A leucine on a loop of the target, a bacterial TIGR02594 family protein, sits within a cluster of nonpolar side chains from an 83-residue minibinder. The binder's third and fourth helices also cover neighboring loops and a target helix bearing lysine and histidine.

Target sequence: MNSNSSKPASGIFHNAPWMDIARKEVGQKEIAGPEDNPRILSYHATTTLKATDDETPWCSSFVNWCLMQVGIKGTNSAAAKSWLHWGRPSGPVPGAVVVVCSSKRTDRSFSTSGAHVGFLIEETATDFRLLGGNQGNKVQESRFPKATWNLLGSRWPPYHQR

Starting binder: SSEEVMEEAIEKAILILEGLGKEGWNKEEVKEKFRELLKENETVIEATNKAMEYLLSLGFSAKDLAKKESYFVDFFPKYYESQ

Predicted structure:
């Protein structure tokens, strides 16, 4: 290993124990066909709606589940935008819960299918890199280019140090 | 007025529910319940979560509601901001 970077993308986040929880879930994915991944259903179980299939959008469910594993109350909502009303405001720093929204509108109805929530790994000049659920139908790290994704908000759990 | 903002938010929520195509629910009863929930809860998250519980009790499916829950989270905050 010879990386000149001293900061690998998946490093430990001090003061953000939910990130260790989230990282251990990487690879959980939707199952094609009529069967559902029971792990994704357990993410849904942390929300009021308790959706029973793994194709129902689950990025917010995943964030709720990760926070619950370390004793932090989330929104209990399946809506990505619920996180805009949760916790305390913070800058987009590693470990924060960030809500992003596609700036490309492909649906002219009242659907808000462009909103997404995940945990910030890294912000660069051109991208937000998020660890989240329902990213490529699985839990993974994904890049969200600032050219097409707007940051709607960045939040930190109440009563926790940054 | 905050009453007008509340009624506008509720009307938008009702339109979303009508778009789901479920039969057998009473629009006036749902409106009154939403008024109650908005007035009785201090945060948009609490009000919205209770609204989702209420709609589930009326037989709306969780799958359909999950696709639309973000609209309620968008509509209801305007009432709280108007107070």
């Amino acid at each position: 290993m010879n990386s000149n970077s001293s900061k690998p993308a998946s490093g430990i986040f001090h003061n953000a124990p939910w990130m260790d929880i989230a990282r251990k879930e990487v690879g959980q994915k939707e199952i094609a066909g009529p069967e559902d991944n029971p792990r994704i259903l357990s993410y849904h179980a942390t929300t009021t709606l308790k959706a029973t299939d793994d194709e129902t959008p689950w990025c917010s469910s995943f964030v709720n589940w990760c926070l619950m594993q370390v004793g932090i109350k989330g929104t209990n909502s399946a809506a990505a935008k619920s996180w805009l009303h949760w916790g305390r405001p913070s800058g987009p720093v590693p470990g924060a819960v960030v809500v992003v929204c596609s700036s490309k509108r492909t649906d002219r109805s009242f659907s808000t299918s462009g909103a997404h929530v995940g945990f910030l790994i890294e912000e660069t000049a051109t991208d937000f890199r998020l660890l989240g659920g329902n990213q490529g139908n699985k839990v993974q790290e994904s890049r969200f280019p600032k050219a097409t994704w707007n940051l709607l908000g960045s939040r930190w759990p109440p009563y926790h140090q940054r | 007025s905050s009453e007008e903002v509340m009624e506008e938010a509720i009307e938008k929520a009702i339109l979303i529910l009508e778009g789901l195509g479920k039969e057998g629910w009473n629009k006036e009863e749902v409106k009154e319940k939403f008024r109650e929930l908005l007035k009785e809860n201090e945060t948009v998250i609490e009000a919205t979560n209770k609204a989702m519980e209420y709609l589930l009790s009326l037989g709306f499916s969780a799958k359909d509601l999950a696709k639309k829950e973000s609209y309620f989270v968008d509509f209801f905050p305007k009432y709280y901001e108007s107070q």

All structures and binding outcomes here are computational predictions, not measurements. Each trial is compared with the working design, the best sequence up to that point.

## Trial 1: N49S/L56I/Y71N

Binder Asn49 hydrogen-bonds to the backbone of target Thr75, Leu56 rests against target Leu49, and Tyr71 bonds to the target backbone at Phe110 and Thr112. Predicted affinity following these mutations turns out lower. Ser49 bonds to target Thr48 instead, Ile56 keeps the leucine contact, and Asn71 disengages. Losing the aromatic ring may contribute, although its effect is not isolated.

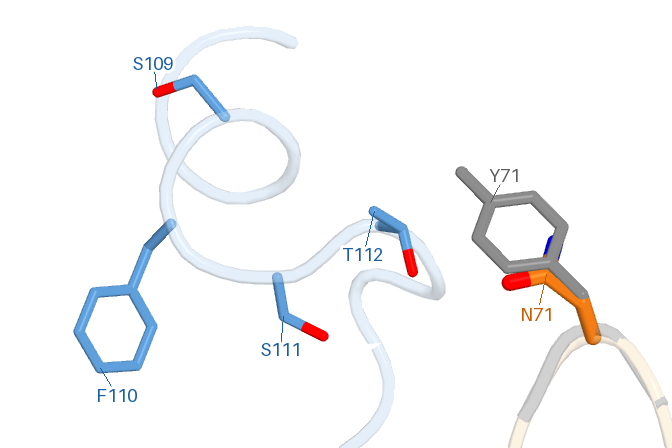
Y71N near target Phe110, Ser111 and Thr112, with the old side chain gray, the new one orange and target residues blue. In every panel, a dashed line is a polar contact in that particular model; a bond that most other predictions lack is treated as absent in the text.

## Trial 2: K63R/V73W/D74L

On helix 4, Lys63 grazes target Asp53 and Thr56, while Val73 and Asp74 meet target Lys81, the aspartate through a salt bridge. These mutations strongly disfavor predicted binding. No reliable binding arrangement emerges, so crowding by tryptophan and loss of the charge pair are only possible causes.

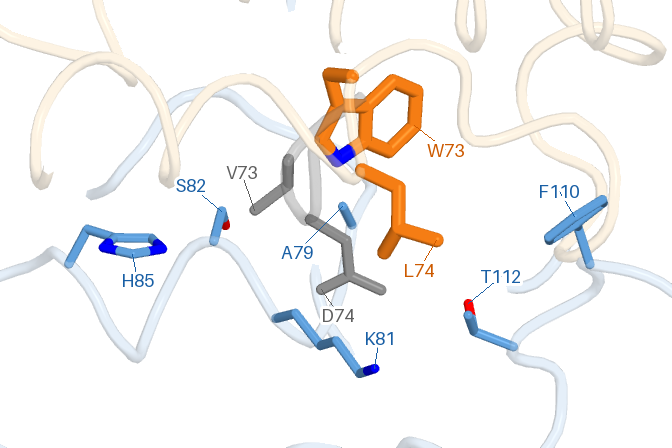
V73W/D74L laid onto the earlier design's pose, near target Lys81, Ser82 and His85.

## Trial 3: A66M/S70L/Y71L

Binder Ala66 lightly contacts target Leu49 and Thr56, while Ser70 and Tyr71 hydrogen-bond to the target loop around Thr112. The computed call is far worse. Met66 reaches target Leu49, Ala51, Thr56 and Ala78, but neither new leucine holds a contact. The added packing apparently cannot offset release of the loop.

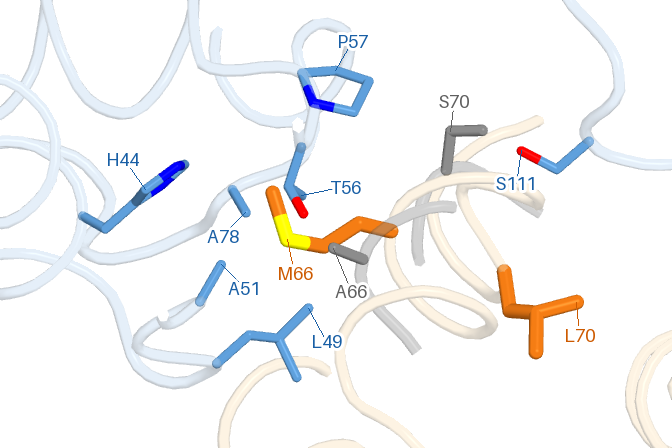
A66M/S70L with target Leu49, Ala51, Thr56 and Ala78.

## Trial 4: V44Y/L65K/V73Q

Binder Val44, Leu65 and Val73 lie against target His85, Leu49 and Lys81, respectively. Applied to the working design, the mutations greatly weaken predicted binding. The binder cannot be placed with confidence. One plausible cost is a charged lysine in the nonpolar cluster around target Leu49.

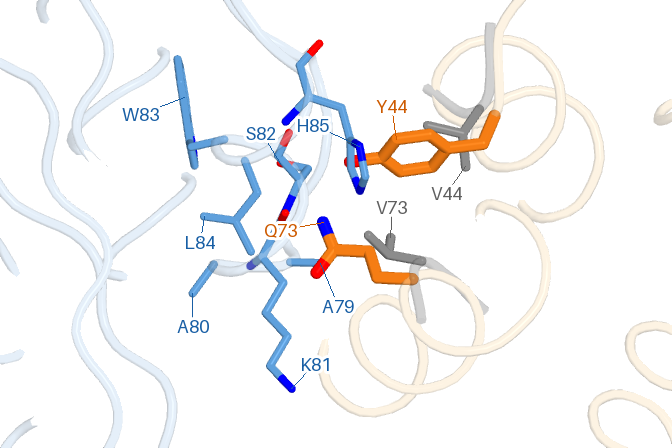
V44Y/V73Q superimposed on the earlier design's pose, near target Lys81, Ser82 and His85.

## Trial 5: I16V/N49Y/E69Q

Ile16, on binder helix 1, brushes target Phe110. Binder Asn49 bonds to target Thr75, and Glu69 to target Ser77 and the Ala78 backbone. For modelled binding, the combination is highly detrimental. The complex is too uncertain to show new contacts, though disturbing these hydrogen bonds could be responsible.

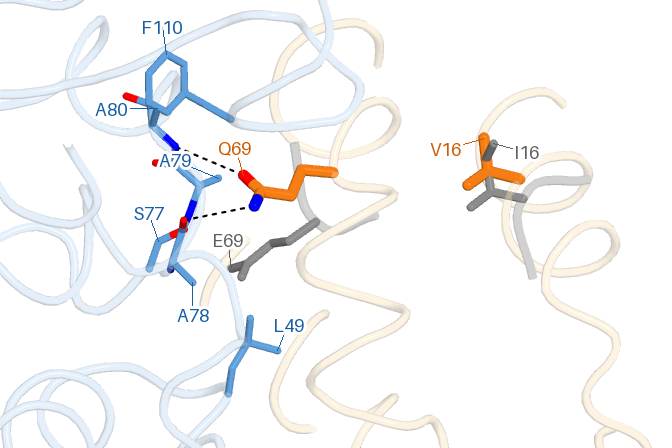
I16V/E69Q with target Ser77, Ala78, Ala79 and Phe110.

## Trial 6: V44Y/I45T/E69Q

On helix 3, Val44 touches target His85, and Ile45 fits against target Thr75, His85 and Trp86. Binder Glu69 bonds to target Ser77 and Ala78. Predicted affinity turns out much lower. Tyr44 and Thr45 form new hydrogen bonds, but Thr45 leaves both aromatic rings, Gln69 loses the backbone bond, and binder Ala62 and Pro77 lose their packing. Polar contacts seem a poor exchange for nonpolar ones here.

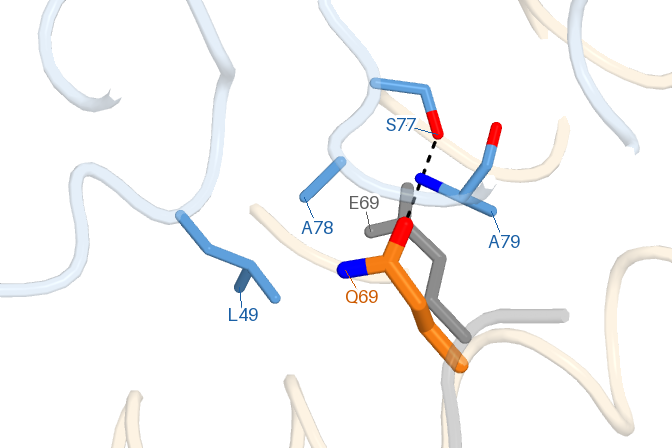
E69Q beside target Leu49, Ser77, Ala78 and Ala79.

## Trial 7: I16V

This mutation trims one carbon from binder Ile16, which only skims target Phe110. It favors predicted binding and enters the working design. Val16 makes no persistent contact, so direct interactions do not explain the gain. In the updated model, binder Ser70 and Tyr71 no longer bond to target Thr112, while binder Lys67 does.

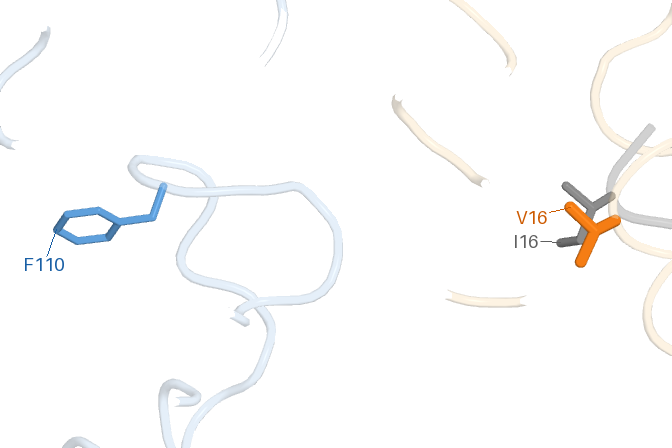
I16V near target Phe110.

## Trial 8: T48E

The binder's Thr48, on helix 3, has no lasting contact with the target. The computed call for glutamate is worse. Glu48 finds no partner either, leaving the cause unclear, though an unpaired charge near the interface may be costly.

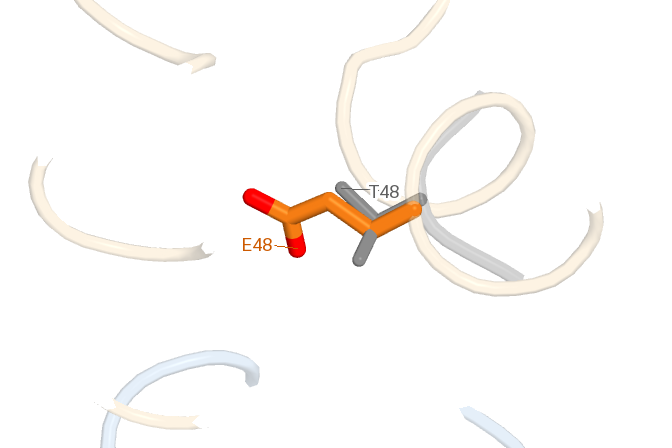
T48E, with no target residue close enough to draw.

## Trial 9: L56P/K67Y/E69D

Binder Leu56 meets target Leu49, Lys67 meets target Thr112, and Glu69 bonds to target Ser77 and Ala78. Applied to the working design, these mutations disfavor predicted binding. Tyr67 gains target Pro57, and the shorter Asp69 bonds to the backbone of target Ala79 instead. Binder Pro56 scarcely reaches target Leu49 and Met52 loses it, perhaps because proline distorts helix 3.

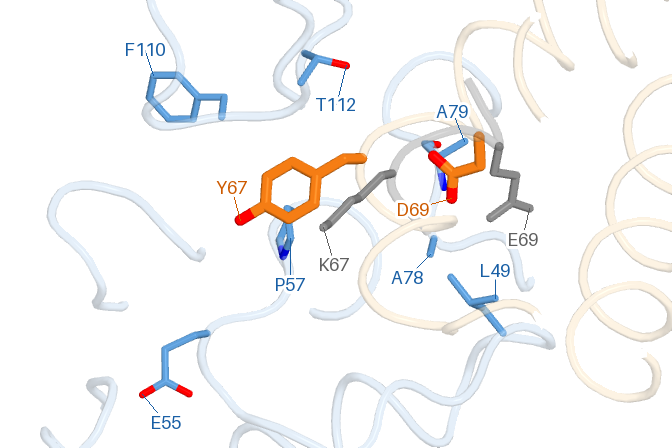
K67Y/E69D with target Pro57, Ala78, Ala79 and Thr112.

## Trial 10: Y71F

Binder Tyr71, now without a stable target contact, loses its hydroxyl. For predicted binding, the mutation is essentially neutral, and it is not retained. Phe71 leans on target Thr112. The hydroxyl appears dispensable in this setting.

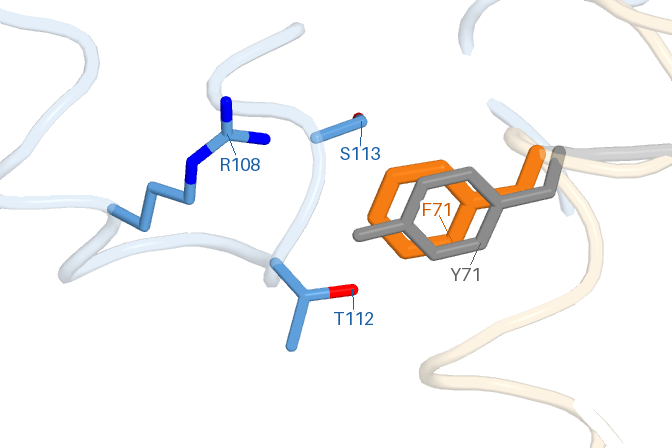
Y71F near target Arg108, Thr112 and Ser113.

## Trial 11: L56W

Binder Leu56 belongs to the cluster around target Leu49. Expected affinity following its replacement with tryptophan turns out lower. Trp56 keeps the same partner and gains no other. The contacts offer no clear explanation, but a broad ring may fit less well than leucine.

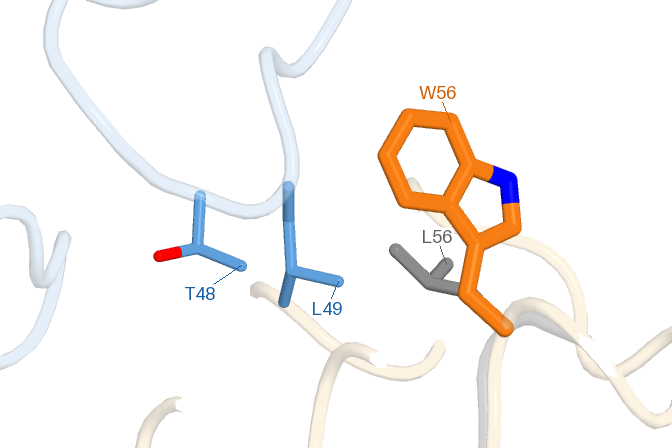
L56W beside target Thr48 and Leu49.

## Trial 12: I45P

Binder Ile45 nestles against target Thr75, His85 and Trp86. Proline at this position strongly disfavors predicted binding. Pro45 retains the first two partners but loses Trp86, and new contacts from binder Asn49 and Glu69 do not compensate. Lost packing, possibly compounded by helix strain, is the likely cause.

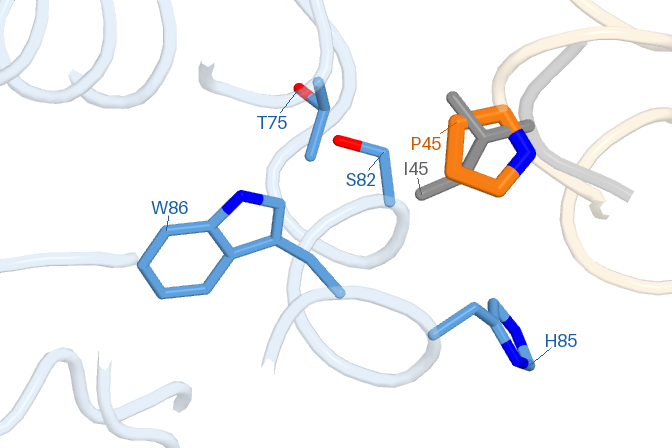
I45P with target Thr75, His85 and Trp86.

## Trial 13: I45W/L65F/V73W

Binder Ile45 occupies the patch around target Trp86, Leu65 touches target Leu49, and Val73 touches target Lys81 and Ser82. The computed call is far worse. No dependable pose results. These positions may lack room for large rings, but no single mutation can be blamed.

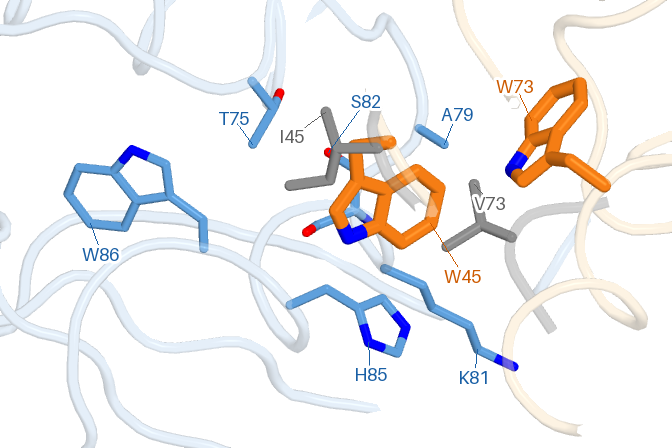
I45W/V73W overlaid on the earlier design's pose, near target Thr75, Lys81, His85 and Trp86.

## Trial 14: E69A/S70D/Y71F

On helix 4, Glu69 bonds to target Ser77 and Ala78, Ser70 just reaches target Ala79 and Ser113, and Tyr71 is unengaged. Applied to the working design, the mutations favor predicted binding, and all are kept.

Ala69 gives up the hydrogen bonds but stays against target Ala79. Asp70 bonds to target Ser113 and the backbone of Ala80 and Lys81, while Phe71 lies along the target loop from Phe110 to Ser113. Binder Val16 now meets Phe110 too. Aspartate probably suits the start of this target helix, where backbone NH groups can donate to a carboxylate. Since Y71F alone is neutral, the gain likely requires one or both neighboring changes.

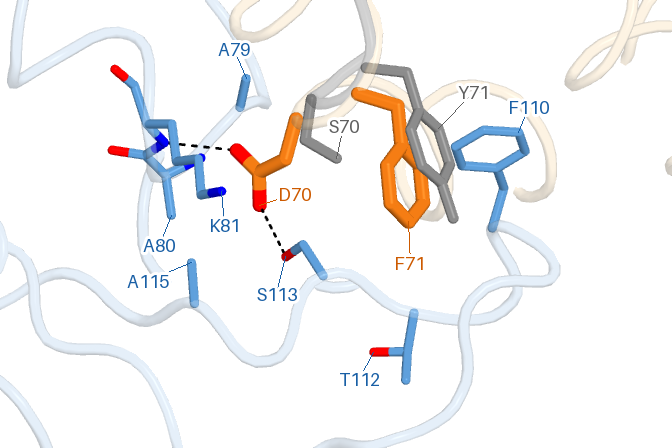
S70D/Y71F with target Ala80, Lys81, Phe110 and Ser113.

## Trial 15: T48E/P77A

Binder Thr48 still lacks a steady partner, and Pro77, on helix 4, rests against target His85. For predicted binding, the pair is beneficial and is carried forward. Glu48 hydrogen-bonds to target Ser77, while binder Ala77 only grazes His85. Removing binder Glu69 may have freed that serine for another carboxylate, which would explain the contrast with trial 8. Alanine may also steady the helix, so the credit cannot be divided.

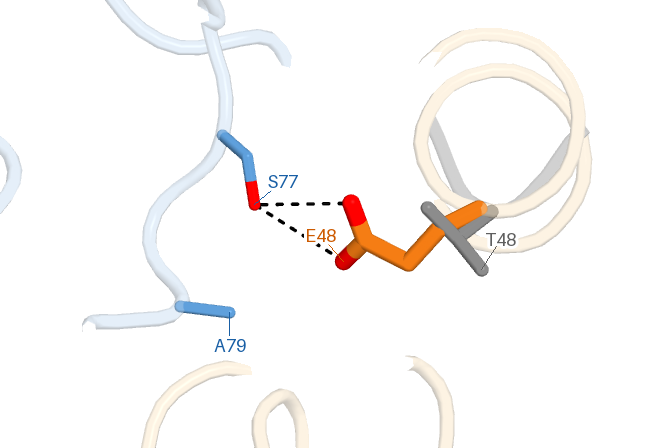
T48E near target Ser77 and Ala79.

## What the target wants

The best design carries I16V/T48E/E69A/S70D/Y71F/P77A. Its interface is confidently modelled, and its predicted binding is far better than the start's.

Final binder: SSEEVMEEAIEKAILVLEGLGKEGWNKEEVKEKFRELLKENETVIEAENKAMEYLLSLGFSAKDLAKKADFFVDFFAKYYESQ

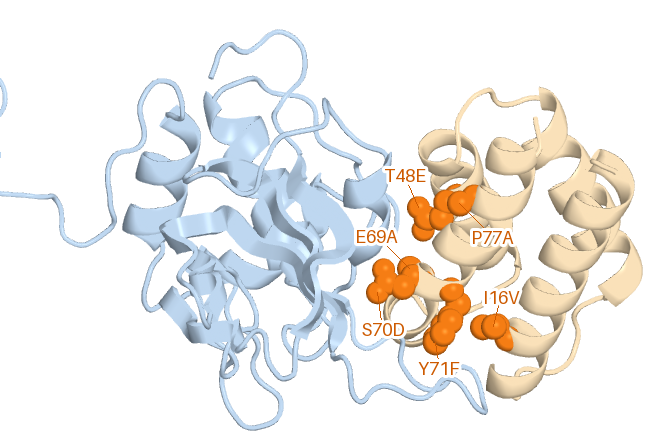
The final complex, with the target pale blue, the binder pale orange and side chains differing from the start as orange spheres.

The predictions favor moderately sized nonpolar side chains at two patches: binder Met52, Leu56, Ala62 and Leu65 around target Leu49, and binder Val44 and Ile45 against target His85, with Ile45 also reaching Trp86. On helix 4, they favor a small Ala69, a backbone-binding Asp70 and an aromatic Phe71 in combination, with Val73 and acidic Asp74 retained against target Lys81. Binder Asn49 keeps its bond to target Thr75, valine is preferred to isoleucine at binder position 16, and Glu48 is favored alongside Ala77 once it can reach target Ser77.

The predictions argue against proline at binder position 45, tryptophan at 56 and a partnerless glutamate at 48. Less certainly, because these mutations come in groups, they also discourage bulky or polar replacements at 45, 65 and 73, and removal of the Asp74 salt bridge.